How can a small helical protein grip a surface where oily side chains lie among exposed backbone groups and charged arginines? This site on a DUF6221 family protein calls for covering hydrocarbon while giving polar atoms partners to replace the water they lose.

Target sequence: MELMTLTEFLLSRIAEDEARADDAWKAVDNGAIVWDRIHPDVRAALWPPARVLAECEAKRRIVESARRLGTRGGVTPEELLGNLALPYADHPDYDEAWRV

Starting minibinder, 94 residues: SNMTLSQYILKHLMEVLKEVVEETPELSDEVKAEIKAVFDEYFSDDMTVADARAVLDEIEDIIAENGVDAEQLEKNIATLDFLLPRVEEIAAQE

A model of the two together, with the target as the first chain:
């Protein structure tokens, strides 16, 4: 499977996650009562929308770094990005060939 | 054995949403009763993320079908919908 197809898949999934997290973040920022009522121990187990957005930015940077660096220390871009794709393995466009 | 962490979290999230629904002034008593029936249908100690997502979807349908403008409730539903993938990740580790 080509590196560009895996890259396009990841960027699409990241964008979808960002859109959902951005909508939820605006809801929390605008006083969504449910978040304030969740028990602190449960909130600690859950990730706030801002953390998800930060993780999406980190994923984007990893994707771009893998493209620029190529193979380093025996790790290929395909192997690195294939691991990054694991959270999205249930998506209908996911290719099991990416699973390392 | 006791509830898993993911089951405990789901139960807690649904109870909080149920409270928010009860407190939503835009909802008539009839609409509130219809929504409570959705909770009664899906609520169990074995509740899955898929069940919780179905609850959220049915509440949205009820709001839309009754022409209710419940902006605050919609924000709460969106927040919960955002949290469900994290609950699913927790469940997968169990």
């Amino acid at each position: 499977m080509e590196l560009m197809t895996l890259t396009e898949f990841l960027l699409s999934r990241i964008a979808e996650d960002e859109a959902r997290a951005d909508d939820a973040w605006k809801a929390v920022d605008n006083g969504a009562i449910v978040w304030d009522r969740i028990h602190p121990d449960v909130r600690a187990a859950l990730w706030p929308p801002a953390r998800v957005l930060a993780e999406c930015e980190a994923k984007r940077r990893i994707v771009e770094s893998a493209r620029r660096l190529g193979t380093r220390g025996g790790v290929t871009p395909e192997e690195l990005l294939g691991n990054l794709a694991l959270p999205y393995a249930d998506h209908p466009d996911y290719d099991e060939a990416w699973r390392v | 054995s006791n509830m898993t962490l993911s089951q405990y979290i789901l139960k807690h999230l649904m109870e909080v949403l149920k409270e928010v629904v009860e407190e939503t002034p835009e909802l008539s008593d009839e609409v509130k009763a219809e929504i409570k029936a959705v909770f009664d249908e899906y609520f169990s100690d074995d509740m899955t993320v898929a069940d919780a997502r179905a609850v959220l979807d049915e509440i949205e349908d009820i709001i839309a079908e009754n022409g209710v403008d419940a902006e605050q409730l919609e924000k709460n539903i969106a927040t919960l919908d955002f949290l469900l993938p994290r609950v699913e990740e927790i469940a997968a580790q169990e």

The binder meets the target through helices 1 and 4. All structures and binding effects here are computed, not measured. Each candidate is made from and compared with the reference, the best design so far, which is initially the starting design.

## Candidate 1

Problem: What does Y8→D do in binder helix 1?

Solution: Predicted binding is essentially unchanged, and the reference stays. Tyrosine rests against target V42, whereas the short, charged aspartate finds no lasting partner. The ring's contact appears dispensable.

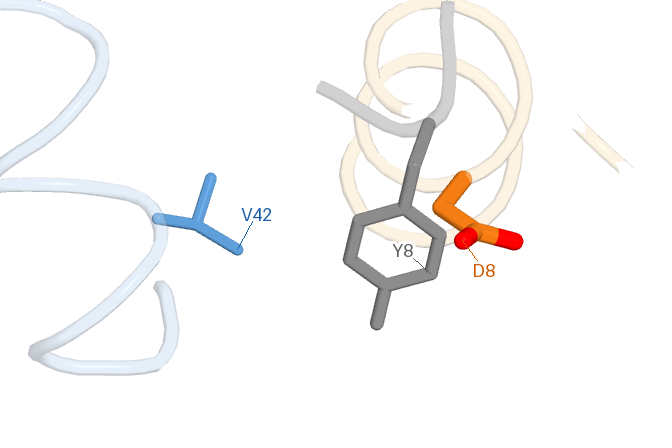
Y8→D near target V42, with the old side chain gray, the new one orange and target residues blue. Here and below, any dashes link polar atoms that lie close in one sampled model; the text goes by what most predictions agree on, which may be fewer bonds.

## Candidate 2

Problem: How does V16→W fare in helix 1?

Solution: It ranks worse and is dropped. Valine fits against target V34 and R37, but with tryptophan the binder cannot be placed reliably. The double ring may be too bulky here.

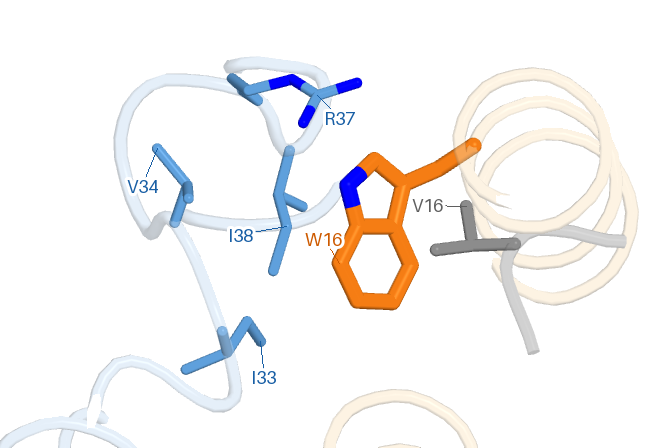
V16→W with target I33, V34, R37 and I38.

## Candidate 3

Problem: L83→E puts a charge on helix 4. What follows?

Solution: The candidate ranks about the same and is not kept. Like leucine, glutamate lies against target W35 and L46. It adds a hydrogen bond to the target's W47 backbone, as binder K75 does to N30's. These gains may offset the cost of bringing charge among oily groups.

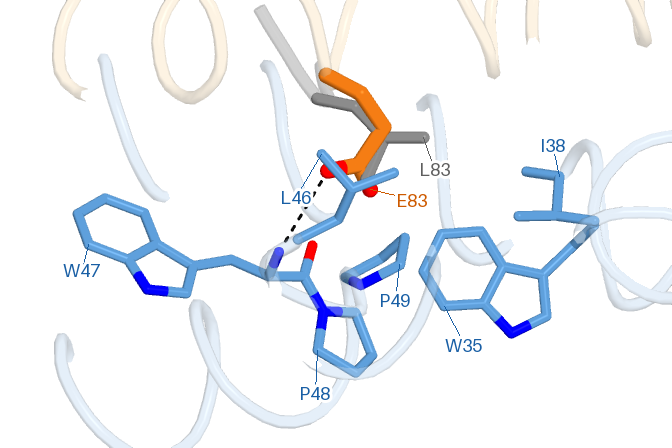
L83→E with target W35, L46 and W47.

## Candidate 4

Problem: What happens when helix 4 takes N76→E, L80→F and F82→R together?

Solution: Predicted binding hardly moves, so none is retained. Binder E76 preserves asparagine's hydrogen bonds to the target backbone at I33 and V34, and F80 still meets V34. Binder R82 gives up phenylalanine's broad patch of target A21, A24, P48, P49 and V52, merely grazing V28. Gains and losses could be cancelling.

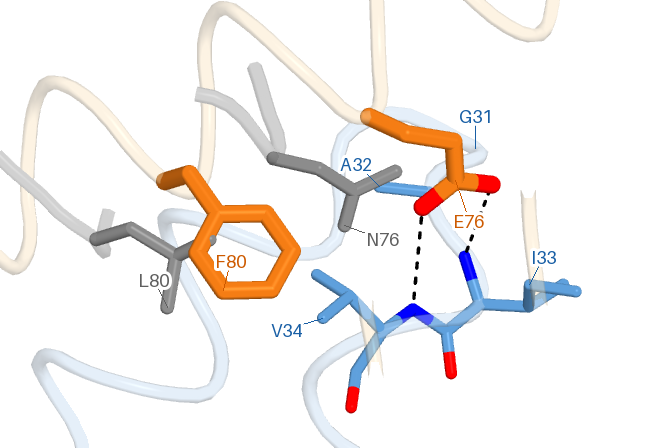
N76→E and L80→F beside target G31 through V34.

## Candidate 5

Problem: What is the effect of F82→L in helix 4?

Solution: The ranking is about level, and phenylalanine stays. Leucine leaves the ring's patch for target D23, while binder T79 gains target A32 and binder Q72 loses its hydrogen bond to target G31. The interface seems able to rearrange around a smaller residue.

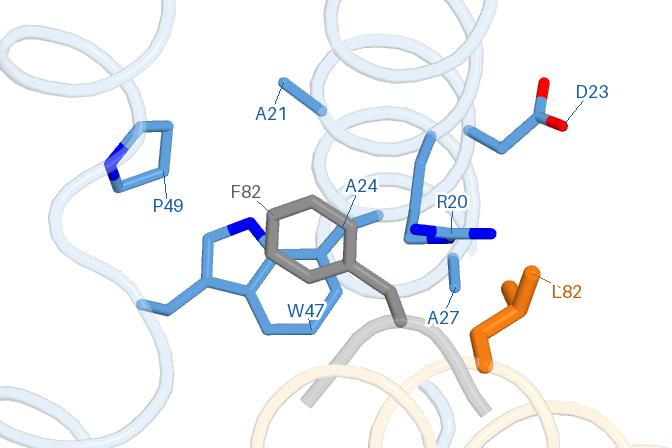
F82→L with target A21, D23, A24 and P49.

## Candidate 6

Problem: How do I9→Q, E19→Q and V20→K, all in helix 1, affect the design?

Solution: They are predicted to impair binding and are discarded. In the reference, I9 covers target V42 and L46, E19 forms a salt bridge with target R37, and V20 grazes that arginine. No dependable bound arrangement emerges afterward. Lost hydrophobic contact and less charge attraction are both plausible causes.

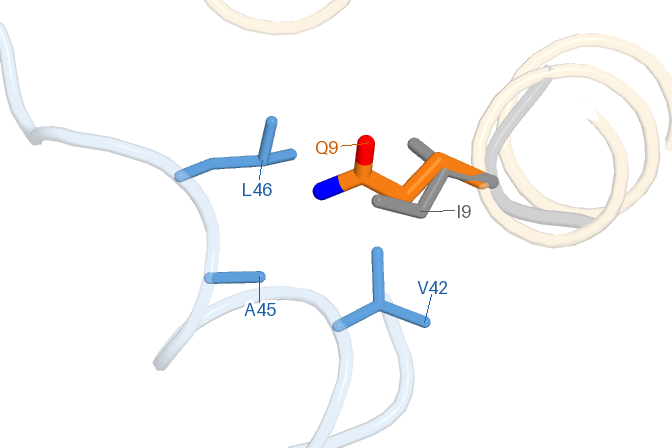
I9→Q overlaid on the reference pose, with target V42, A45 and L46.

## Candidate 7

Problem: What comes of V16→L and E23→K in helix 1, plus K75→A in helix 4?

Solution: Predicted binding is much the same, leaving the reference in place. Binder L16 trades target V34 for I38, and K23 loses glutamate's salt bridge to target R37. Binder A75 keeps target A27 and N30 and adds A32, so new packing may compensate for the lost charge pair.

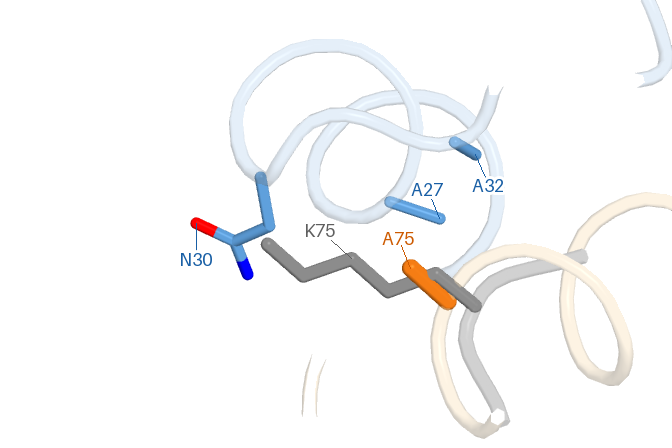
K75→A with target A27, N30 and A32.

## Candidate 8

Problem: How does the binder respond to I9→W in helix 1 with N76→F and R86→F in helix 4?

Solution: The set is computed to be unfavorable and is left behind. Its placement on the target is uncertain. Phenylalanine side chains cannot reproduce the hydrogen bonds from binder N76 to target I33 and V34, or from R86 to target A45, and tryptophan may crowd target V42. No single cause is isolated.

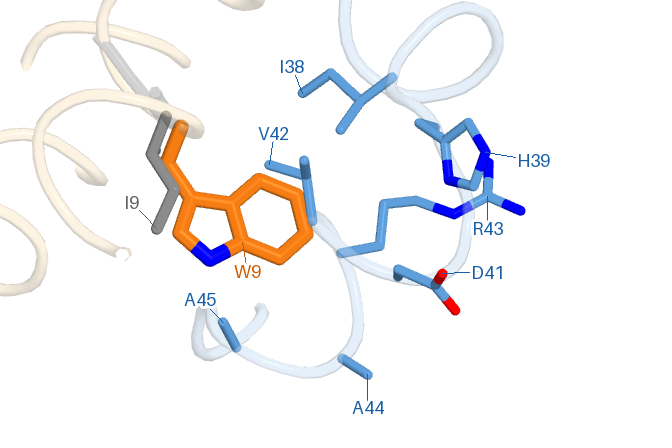
I9→W overlaid on the reference pose, with target I38, H39, V42 and A45.

## Candidate 9

Problem: Does F82→I in helix 4 change the ranking?

Solution: Not appreciably, and the reference stands. Isoleucine touches target D23, A24 and A27, losing the ring's reach to P48, P49 and V52. As with leucine, binder T79 picks up target A32. Position 82 looks tolerant despite phenylalanine's extensive contacts.

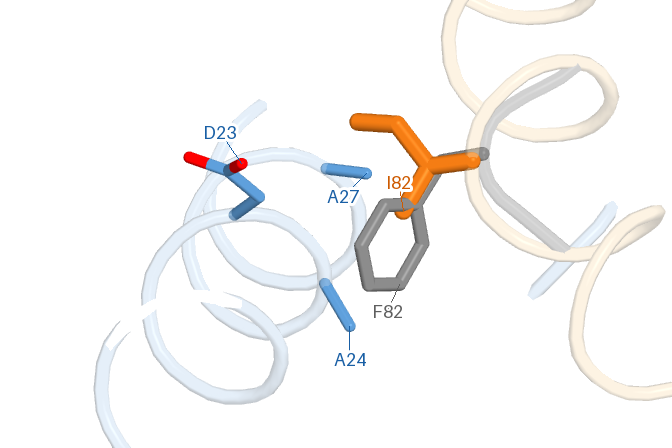
F82→I near target D23, A24 and A27, with the old binder overlaid on the new pose.

## Candidate 10

Problem: What does N76→E in helix 4 do alone?

Solution: Predicted binding is improved, and this becomes the reference. Glutamate keeps the backbone hydrogen bonds to target I33 and V34 and adds packing against I33. Its longer arm and charged tip may suit these backbone NH groups better. The accompanying substitutions in candidate 4 apparently mask this benefit.

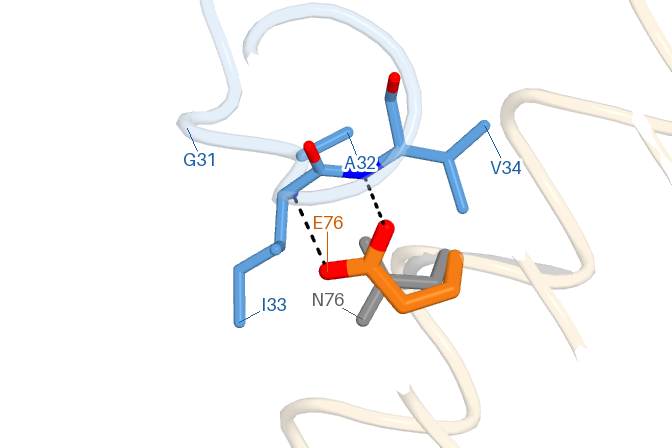
N76→E beside target G31 through V34, with the old binder overlaid on the new pose.

## Candidate 11

Problem: At the same position, what about E76→L?

Solution: Leucine is predicted to bind more weakly, so E76 stays. The complex has no trustworthy pose. Leucine offers hydrocarbon but no side-chain acceptor for the backbone of target I33 and V34, which suggests those hydrogen bonds matter.

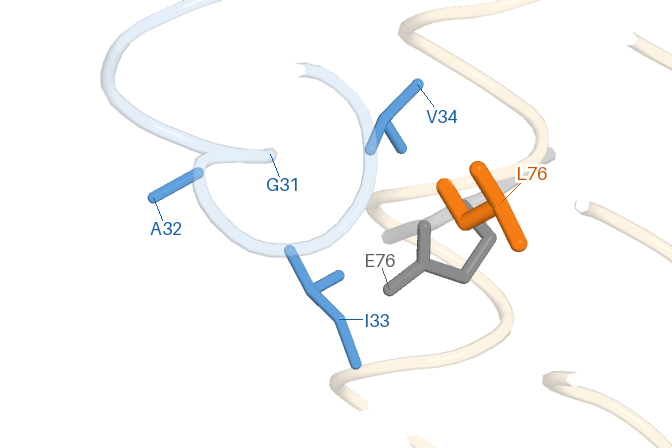
E76→L with target G31, A32, I33 and V34.

## Candidate 12

Problem: Where does I9→H in helix 1 rank?

Solution: About even with the reference, which is retained. Histidine covers target V42 and L46 as isoleucine does, so its ring seems an adequate packing surface. Elsewhere, binder E19 loses its salt bridge to target R37, while binder V20 and T79 gain target V34.

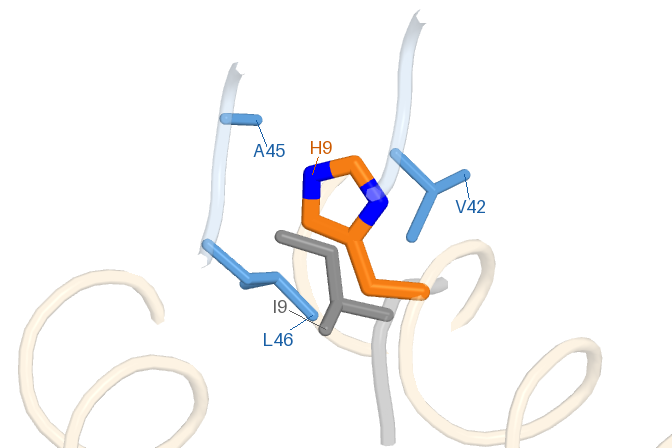
I9→H with target V42, A45 and L46.

## Candidate 13

Problem: What results from V16→L in helix 1 with R86→Q and E89→S in helix 4?

Solution: The candidate ranks far better, and all three enter the reference. Binder L16 keeps valine's contacts with target V34, R37 and I38. At binder position 86, arginine's hydrogen bond to target A45 and contact with L46 give way to glutamine lying against W47 and bonding to its backbone. Binder S89 loses glutamate's salt bridge to target R20. The W47 interaction is an attractive explanation, but the credit cannot be divided.

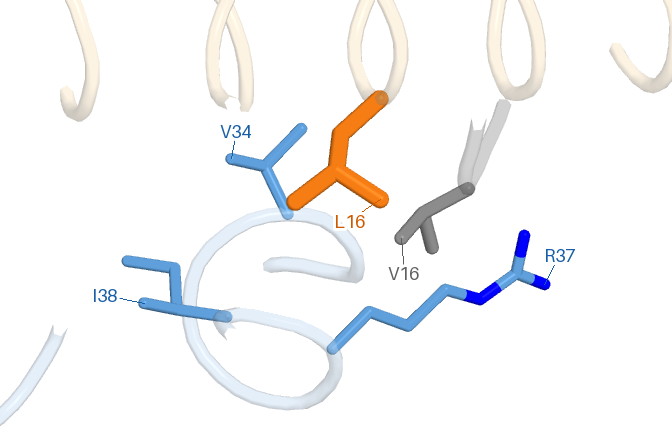
V16→L with target V34, R37 and I38.

## Candidate 14

Problem: How do E23→S in helix 1 and P85→Q and Q86→F in helix 4 fare?

Solution: Predicted binding is greatly reduced, and the set is rejected. Binder S23 loses the salt bridge to target R37, and Q85 loses proline's contact with target R20. Binder F86 still touches target W47 but lacks the backbone hydrogen bond. Binder K75 also releases target A27 and N30. These losses probably add up.

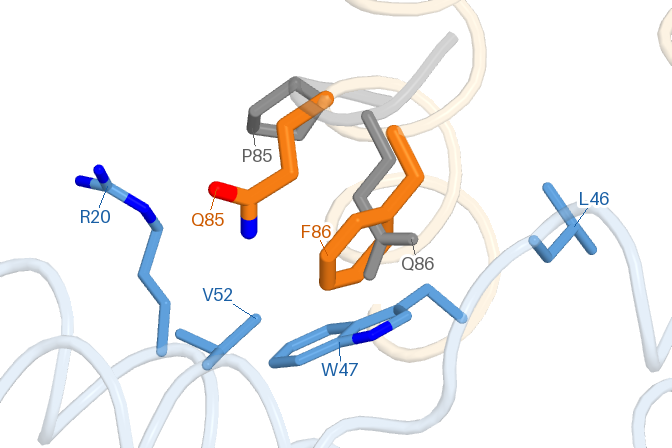
Q86→F and P85→Q with target R20, L46, W47 and V52.

## Candidate 15

Problem: What does P85→T do within helix 4?

Solution: This candidate is predicted to bind more tightly and becomes the reference. Proline rests on target R20, whereas threonine only brushes it, and some packing elsewhere disappears, so contacts do not explain the gain. Threonine may steady the helix by supplying the backbone NH that proline lacks.

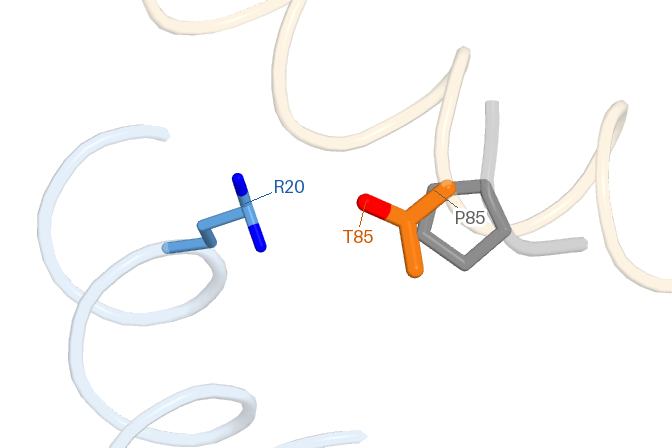
P85→T beside target R20.

## Candidate 16

Problem: V20→L adds one carbon in helix 1. What is the result?

Solution: It ranks far worse, and valine stays. Valine contacts target I33, while leucine moves to V34, which binder T79 now also touches. The longer side chain may disturb the fit, though these contacts hardly explain so large a drop.

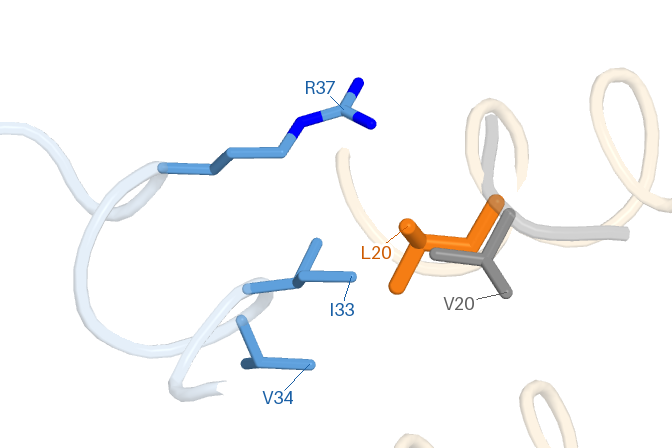
V20→L with target I33, V34 and R37.

## Candidate 17

Problem: What follows from M3→L in a binder loop with A78→D and D81→H in helix 4?

Solution: The combination is computed to be strongly unfavorable and is not adopted. Position 3 makes no lasting target contact either way. Binder D78 brings negative charge near target D23, while H81 replaces aspartate's salt bridge to target R20 with a glancing touch. Either charge change could contribute.

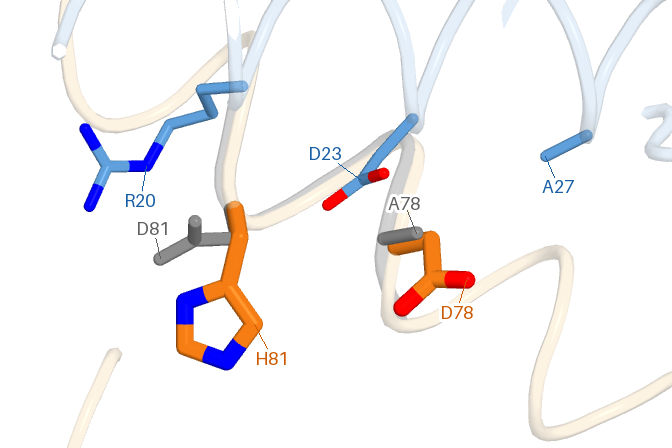
A78→D and D81→H with target R20, D23 and A27.

## Candidate 18

Problem: How does H12→E in helix 1 compare?

Solution: Predicted binding is about unchanged, and histidine remains. Glutamate loses packing against target I38 and H39 but preserves the H39 backbone hydrogen bond and V42 contact, which may be enough here.

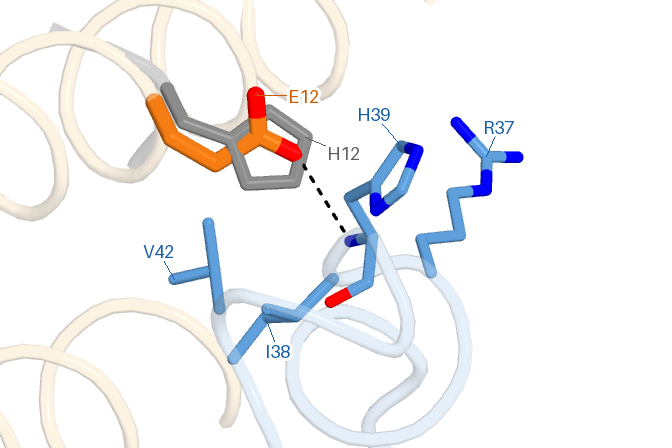
H12→E with target R37, I38, H39 and V42.

## Candidate 19

Problem: What does D81→H in helix 4 do by itself?

Solution: It is predicted to impair binding severely, so aspartate stays. The salt bridge to target R20 vanishes, and the mostly neutral histidine finds no steady partner. This points to an important charge pair, whose loss could alone account for candidate 17.

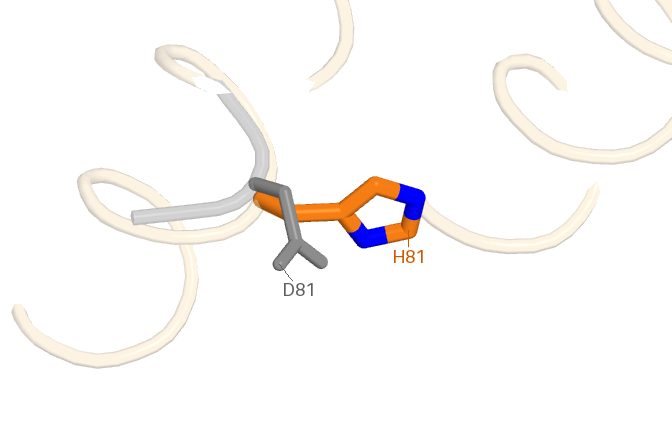
D81→H with the old binder overlaid on the new pose and no target residue near enough to draw.

## What the predictions favor

The best design overall is candidate 15, which carries V16→L, N76→E, P85→T, R86→Q and E89→S. It ranks far better than the start, and its interface is modelled with confidence.

Final sequence: SNMTLSQYILKHLMELLKEVVEETPELSDEVKAEIKAVFDEYFSDDMTVADARAVLDEIEDIIAENGVDAEQLEKEIATLDFLLTQVESIAAQE

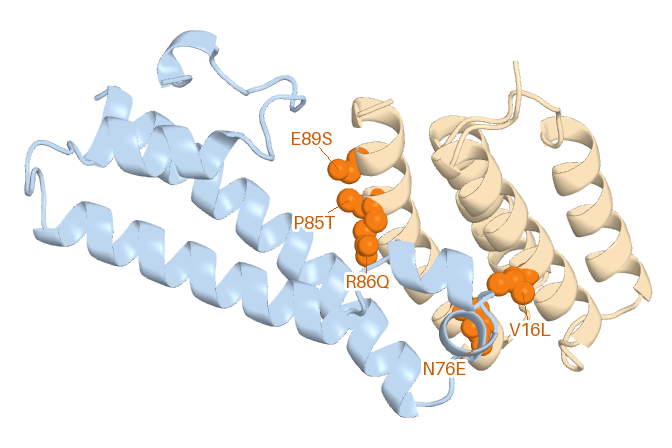
The final complex, with the target pale blue, the binder pale orange and side chains that differ from the start as orange spheres.

On binder helix 4, the predictions favor well-placed polar groups: glutamate at 76 for the backbone of target I33 and V34, and aspartate at 81 for target R20. Glutamine at 86 suits the target's W47 backbone, although its support comes only from combined substitutions. Threonine is preferred to proline at 85. Binder L80, F82 and L83 supply hydrophobic cover, with room for variation at 82 and 83.

On helix 1, they favor modest aliphatic side chains: valine at 20 against target I33, and leucine or valine at 16 against target R37 and I38. Binder E19 and E23 pair with that arginine, though neither is shown to be essential. Positions 8, 9 and 12, around target V42, each tolerate a polar replacement.

The predictions argue against tryptophan at 16, leucine at 20, a purely hydrophobic side chain at 76, and giving up the negative charge at 81.